The target is a bacterial acylphosphatase: MPGTIARRYCFEGKVQGVGFRRVTESVATDFQVTGYVMNKSDGSVEVHAEGPIQEIDHFTARIQETFGAKITRITQELVDPCMFGQFQVTFESSRPEL

The starting binder is a nanobody: QVQLQESGGGLVQAGGSLRLSCAASGTSSIIKIMGWYRQAPGKERELVAGIYLGGTPRYADSVKSRFTISRDNAKNTVYLQMNSLKPEDTAVYYCAAYADDGGDIDYWGQGTQVTVSS

This is the structural model for those sequences.
């Protein structure tokens, strides 16, 4: 699809157990984005968003506005689209090996 | 408060099969995701398989083609069929659930031991 990109975000801070996954999934219904949100074992929350760049930017801005100072760091990277059909909460990734 | 009860673990020879079950109770909330994690001695807990309310499964690469996850939504029960078991599958297997209950909390069972002997 022309105009569709994918970005993977990592949100750090007091972001687990605060409604982050639930709110992110709900907010996604207001935008043309697909993908997932999941807790990671290091305490961060990963968000994969696919859609038009403006929709992704507005979507992530809404998340940041909602959680405010609970978010202490955000990193992002461009990734290949997986062509998700919807936006959903998913299970945690495996932790790194020691 | 979601409560998860695993069953079906045990001792099995390499190449054998086991079927794990996990029943969820204690809630009227919809359970959006159910699944299985495992933890081997000295290792971090890892995702084995998950299944969404709509039935879409996800698997760790190490268990694809050998394990099958399924769920019975009427019974709030998830199953893990484990075939072609290997000694490296030895672990405590934990049931996990994510419910639409506003708590944003993952729920965990107490675990069931699976031991695969050579």
């Amino acid at each position: 699809m022309p105009g569709t990109i994918a970005r993977r975000y990592c949100f750090e801070g007091k972001v687990q157990g605060v409604g982050f996954r639930r709110v992110t999934e709900s907010v996604a219904t207001d935008f043309q984005v697909t993908g997932y949100v999941m807790n990671k074992s290091d305490g961060s929350v990963e968000v994969h968003a696919e859609g038009p760049i403006q929709e992704i930017d507005h979507f992530t801005a809404r998340i940041q506005e909602t959680f405010g100072a609970k978010i202490t760091r955000i990193t992002q990277e461009l990734v290949d689209p997986c062509m998700f059909g919807q936006f959903q909460v998913t299970f945690e990734s495996s932790r790194p090996e020691l | 408060q979601v409560q998860l009860q695993e069953s079906g673990g045990g001792l099995v020879q390499a190449g054998g099969s086991l079927r794990l079950s996990c029943a969820a109770s204690g809630t009227s909330s919809i359970i959006k995701i159910m699944g299985w994690y495992r933890q081997a001695p000295g290792k971090e807990r890892e995702l084995v398989a998950g299944i969404y309310l709509g039935g879409t499964p996800r698997y760790a690469d190490s268990v694809k083609s050998r394990f099958t996850i399924s769920r019975d939504n009427a019974k709030n029960t998830v199953y893990l069929q484990m075939n072609s078991l290997k000694p490296e599958d030895t672990a405590v297997y934990y049931c996990a659930a994510y419910a639409d209950d506003g708590g944003d909390i993952d729920y965990w069972g107490q675990g069931t031991q699976v031991t695969v002997s050579s």

Residues are numbered sequentially along each chain, not by an antibody scheme. All structures and binding effects here are inferred by computation, not observed.

The site includes the target's G19 to E25, where a loop enters a helix, and its Q88 to E92, where a strand becomes a loop. In the first stretch, binder D104 hydrogen-bonds to the target backbone, binder D104 and D106 form salt bridges with target R21, and binder K32 pairs with target E25. In the second, binder I33, Y37, L47 and A96 surround target F91. The starting design is the first running best.

Would A96S with D104N strengthen the binder's grip on the target? No, the predicted grip is far weaker. In the binder's CDR3, A96 rests against target F91, while D104 engages target G19, F20 and R21. The variant finds no reliable binding position. A hydroxyl beside an aromatic ring, the loss of a negative charge, or both could be responsible.

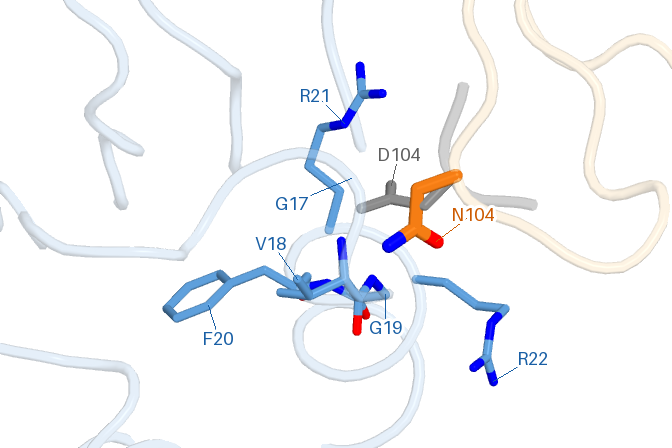
D104N is overlaid on the earlier pose near target G17 to R22, with the old side chain gray, the new one orange and target residues blue. Here and below, any dashes link polar atoms that lie close in one sampled model; the text counts only contacts that most of the models share.

Do I33L, G54D and G102P together weaken or strengthen binding? They greatly strengthen predicted binding, and this variant becomes the running best. In CDR1, L33 keeps the packing on target T90 and F91 but loses V89. Neither D54 in CDR2 nor P102 in CDR3 makes a lasting contact. However, binder D100 gains a salt bridge with target R22, and binder D104 engages target R21 more fully. Proline may stiffen CDR3 in a useful shape, though this trial cannot separate the replacements.

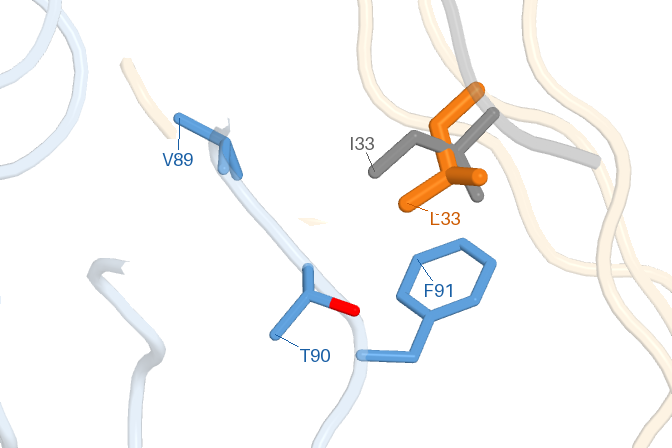
I33L is shown beside target V89, T90 and F91.

Is a variant with A96D, D104Y and I105Y likely to gain or lose affinity? It is predicted to lose a great deal, and cannot be placed confidently on the target. Binder I105 only grazes target G17 and R21, so the other CDR3 replacements are likelier causes. A96D puts a charge against target F91, and D104Y swaps a compact partner of target R21 for a bulky neutral ring.

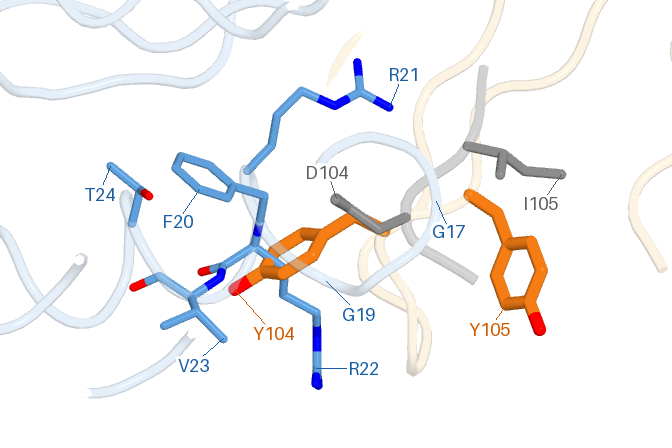
D104Y and I105Y are overlaid on the earlier pose near target G17 and G19 to T24.

Does binding rise after R58K and Y98L? No, it is predicted to fall. Binder position 58, in CDR2, only brushes target T90 with either side chain. In CDR3, L98 retains packing on target R21 and V89 but lacks tyrosine's hydrogen bond to the target R22 backbone. That missing hydroxyl may outweigh new framework contacts with target S93 and R95.

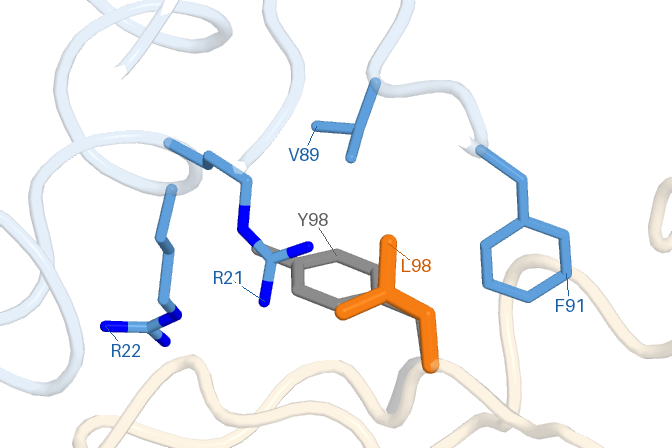
Y98L is shown with target R21, R22, V89 and F91.

Do G103S, D104I and D106N undermine what the running best already does well? Yes, predicted binding suffers badly, and no dependable pose emerges. Binder G103 has little contact, but its CDR3 neighbors D104 and D106 both pair with target R21. The replacements remove both charges, and isoleucine's side chain cannot take over the hydrogen bonds to the target backbone from G19 to R22.

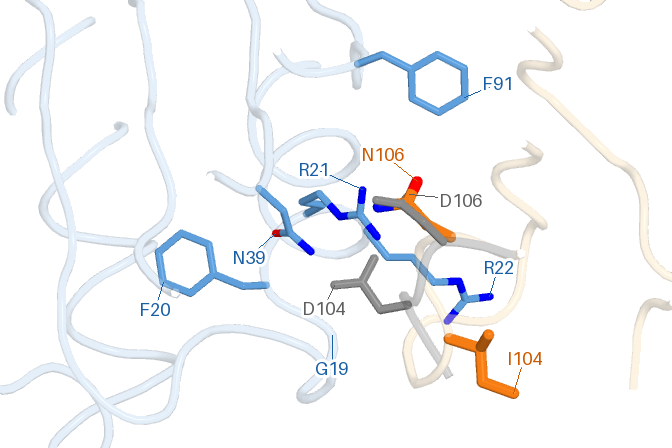
D104I and D106N are overlaid on the earlier pose near target G19 to R22, N39 and F91.

Would M34E, A96Y and D104W tighten the grip? No, the modelled grip is much weaker, with no well-defined arrangement. Binder M34, in CDR1, lies at the edge of target F91, and binder A96 sits against it. Large rings at binder positions 96 and 104 may crowd the interface, while glutamate at 34 could disturb a normally buried part of the nanobody.

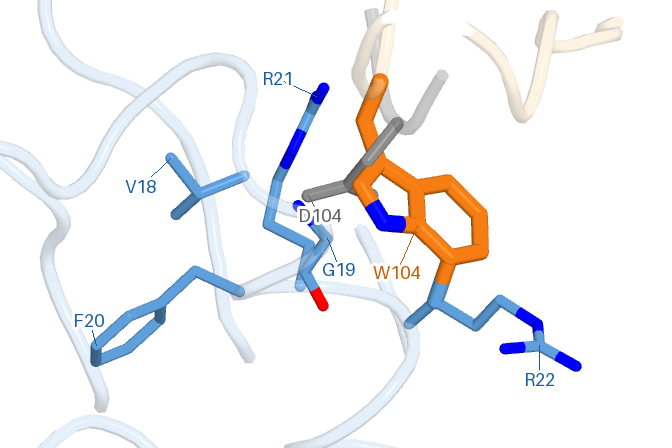
D104W is shown with target V18 to R22.

Do G35S, A96D and D104L weaken or strengthen binding? They sharply weaken computed binding and leave the pose uncertain. The first two add polarity near target F91, which G35 in CDR1 lightly touches. Leucine branches much as aspartate does, but offers neither a charge for target R21 nor oxygens for the nearby backbone.

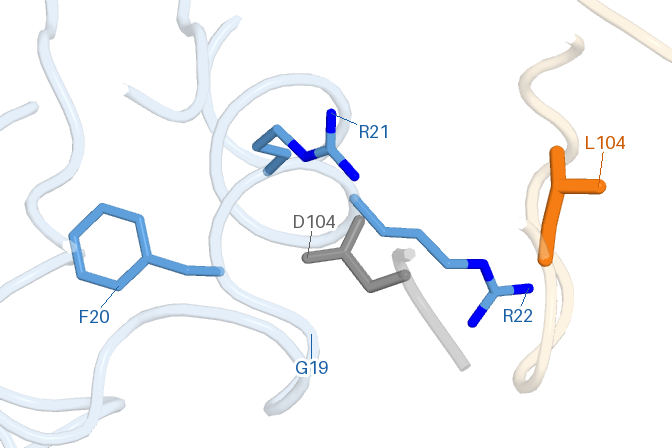
D104L is overlaid on the earlier pose beside target G19 to R22.

Is affinity likely to grow or shrink with K32Y, Y52L and D104N? It is expected to shrink greatly, and the variant has no convincing pose. Each replacement removes polar chemistry that the running best uses: K32's charge opposite target E25, Y52's hydrogen bond to target T90, and D104's charge opposite target R21. Asparagine at 104 again accompanies a large loss, suggesting that matching aspartate's size is not enough.

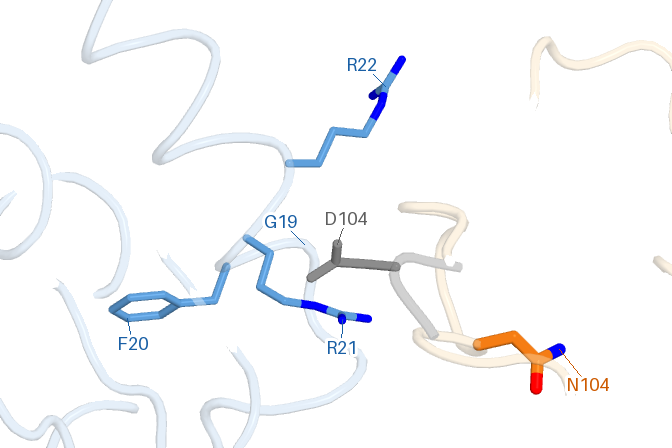
D104N is overlaid on the earlier pose beside target G19 to R22.

Does binding rise after L53I and I105R? Yes, predicted binding rises, and both replacements join the running best. Their own contacts do not explain why: position 53 in CDR2 has no steady partner before or after, and 105 in CDR3 still only skims target R21. Elsewhere, binder L33 reaches target V89 and binder Y37 and R45 engage target R95, although binder Y52 loses its hydrogen bond to target T90.

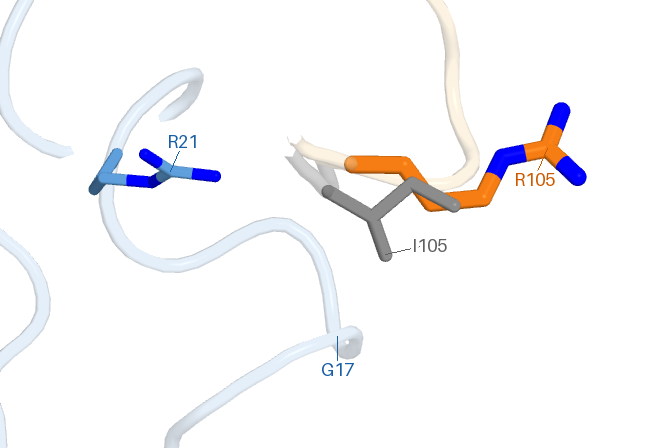
I105R is shown near target G17 and R21.

Do L33V and D54N undercut the running best? Yes, they lower its predicted affinity. Binder L33 spans target V89, T90 and F91, whereas the shorter valine reaches only F91. Binder D54 by now hydrogen-bonds to target Q86 and Q88, while asparagine merely brushes Q86. Either loss could account for the decline.

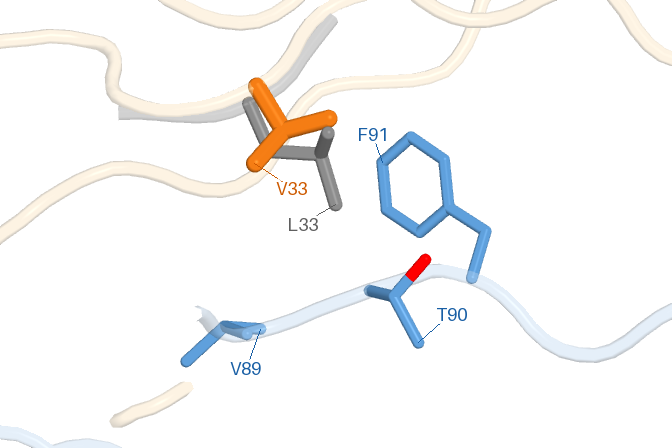
L33V is shown beside target V89, T90 and F91.

Would T56D with D106S give the binder a firmer hold? No, the predicted hold is far weaker, and the pose shifts. In CDR2, T56 hydrogen-bonds to target Q86, but D56 finds no steady partner. In CDR3, D106 forms salt bridges with target R21 and R95, while serine manages only a hydrogen bond to R21. Packing on target V89, R95 and L98 also suffers. An acid appears better suited to the space between the arginines.

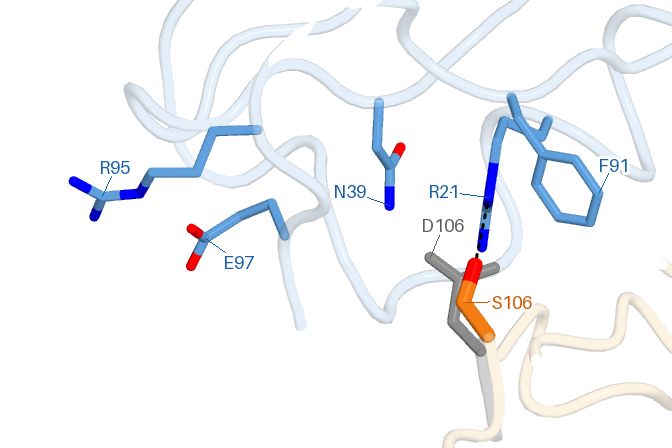
D106S is shown with target R21, N39, F91, R95 and E97.

Do D101E, P102V and D104S weaken or strengthen binding? They weaken predicted binding. Binder positions 101 and 102 remain marginal contacts near target R22. Binder S104 packs against target G19 and hydrogen-bonds to its backbone, but loses the salt bridge to target R21 and the bonds to the F20 to R22 backbone. A small hydroxyl may be a partial substitute here, since the variant retains a defined pose.

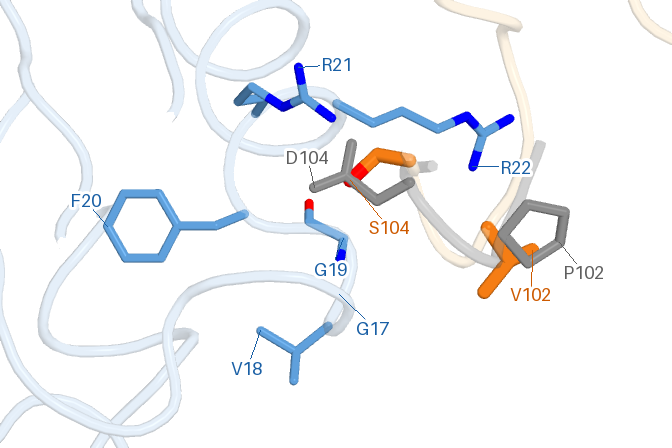
D104S and P102V are shown near target G17 to R22.

Is a variant with L33I and P102G likely to gain or lose affinity? It is predicted to lose heavily. Both replacements restore starting residues, and their direct contacts explain little: binder I33 still covers target V89, T90 and F91, and binder G102 stays peripheral. Farther away, framework contacts with target R95 and L98 disappear. Because binder D54 stays, this supports a role for L33, P102 or both in the earlier gain.

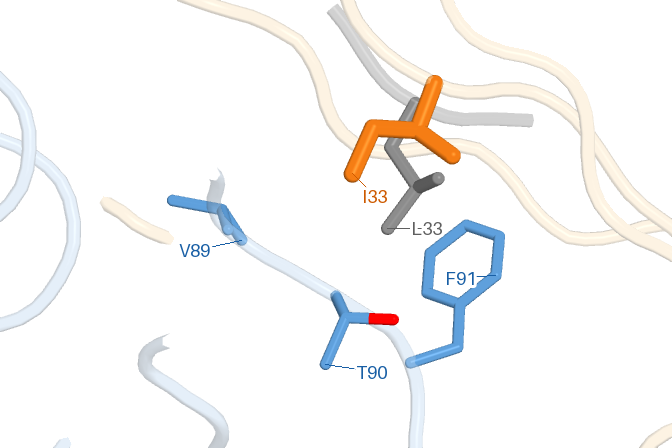
L33I is shown beside target V89, T90 and F91.

Does binding improve after L33P and P102T? No, computed binding falls steeply. Binder P33 keeps target V89 and F91 but loses T90, and binder T102 makes no lasting contact. Binder D54 also loses its hydrogen bond to target Q88, though binder D100 gains packing on target R22. Adding proline to CDR1 while removing it from CDR3 may unsettle either loop.

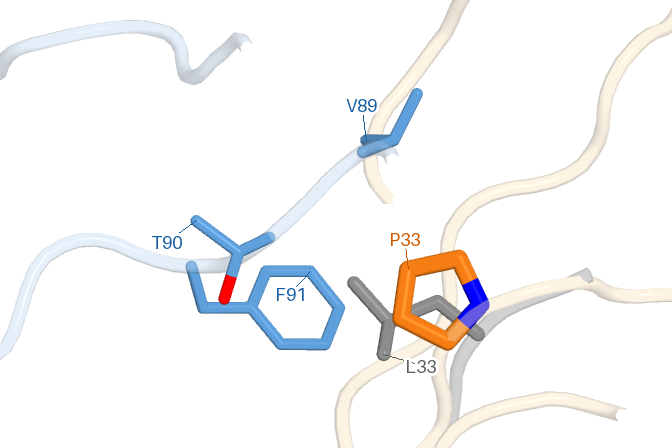
L33P is shown beside target V89, T90 and F91.

Do Y98E and D106W undermine the running best? Yes, predicted binding is far poorer, with no trustworthy pose. Binder Y98 lies against target R21 and V89 and hydrogen-bonds to the R22 backbone, a combination glutamate is unlikely to reproduce. Tryptophan at binder 106 cannot form the salt bridges to target R21 and R95. The net charge is unchanged, so placement and shape probably matter.

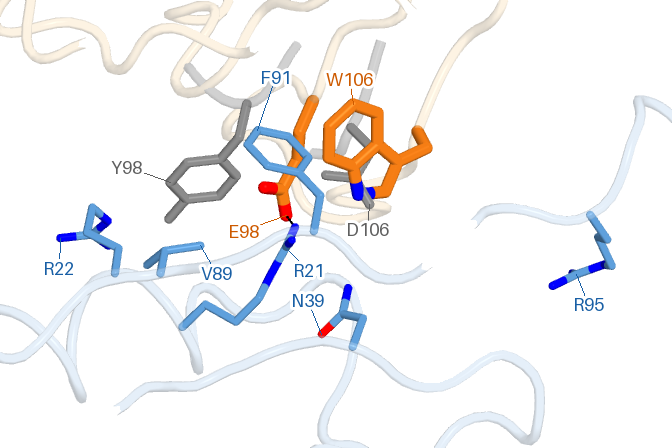
D106W and Y98E are shown with target R21, R22, V89, F91 and R95.

Would Y52N with R105Q strengthen the grip? Yes, the predicted grip strengthens, and both replacements are kept. In CDR2, N52 gives up tyrosine's contacts with target E25, still packs against Q88, and adds a hydrogen bond to the V89 backbone. Its short amide may suit that strand. Binder Q105 remains barely in contact with target R21, but removing a positive charge may ease repulsion. Binder E44 also gains packing on target R95 and P96, as does binder D100 on target R22.

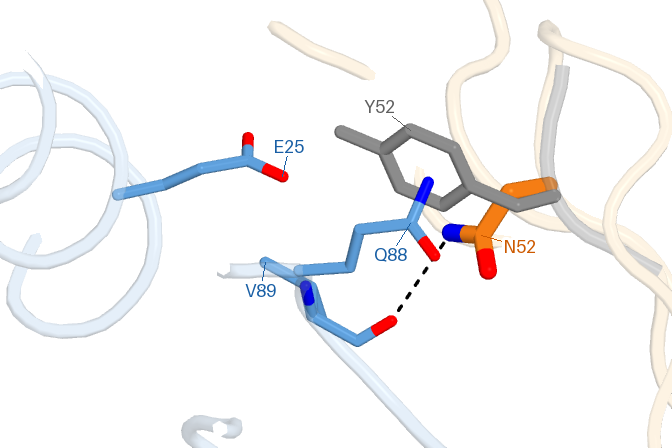
Y52N is shown with target E25, Q88 and V89.

The best design overall carries I33L, Y52N, L53I, G54D, G102P and I105Q, and is predicted to bind far better than the start: QVQLQESGGGLVQAGGSLRLSCAASGTSSIIKLMGWYRQAPGKERELVAGINIDGTPRYADSVKSRFTISRDNAKNTVYLQMNSLKPEDTAVYYCAAYADDPGDQDYWGQGTQVTVSS

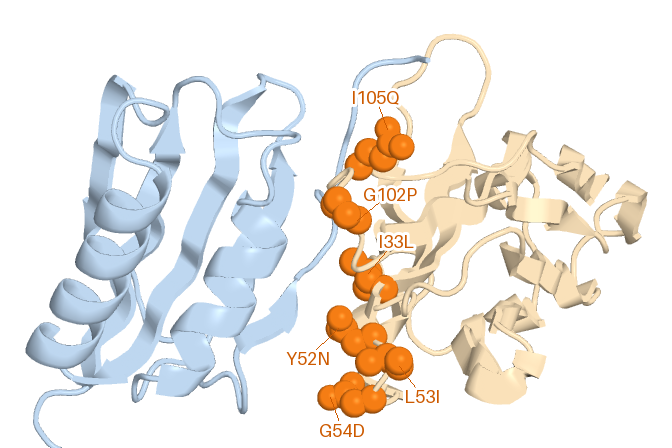
The final complex has the target in pale blue and the binder in pale orange, with side chains that differ from the start as orange spheres.

Against this target, the predictions favor well-placed acids in CDR3. Binder D104 meets the target backbone around G19 and F20, where the start of a helix suits a negative charge, and joins binder D106 in pairing with target R21. Binder D100 pairs with target R22, and binder K32 with target E25. Binder Y98 supplies both a ring for packing and a hydroxyl for the target backbone.

Around target F91, the predictions favor nonpolar surfaces on the binder: leucine at 33 and 47, tyrosine at 37 and a small alanine at 96. Short polar side chains at binder 52, 54 and 56 suit target Q86 to V89, while the framework holds target S93 to L98. Proline at binder 102 may help through loop shape.

The predictions argue against removing the acids at binder 104 and 106, adding polarity or bulk at 96, or replacing L33, Y98 or P102. Since every trial combines replacements, each of these preferences is an inference from the overall pattern.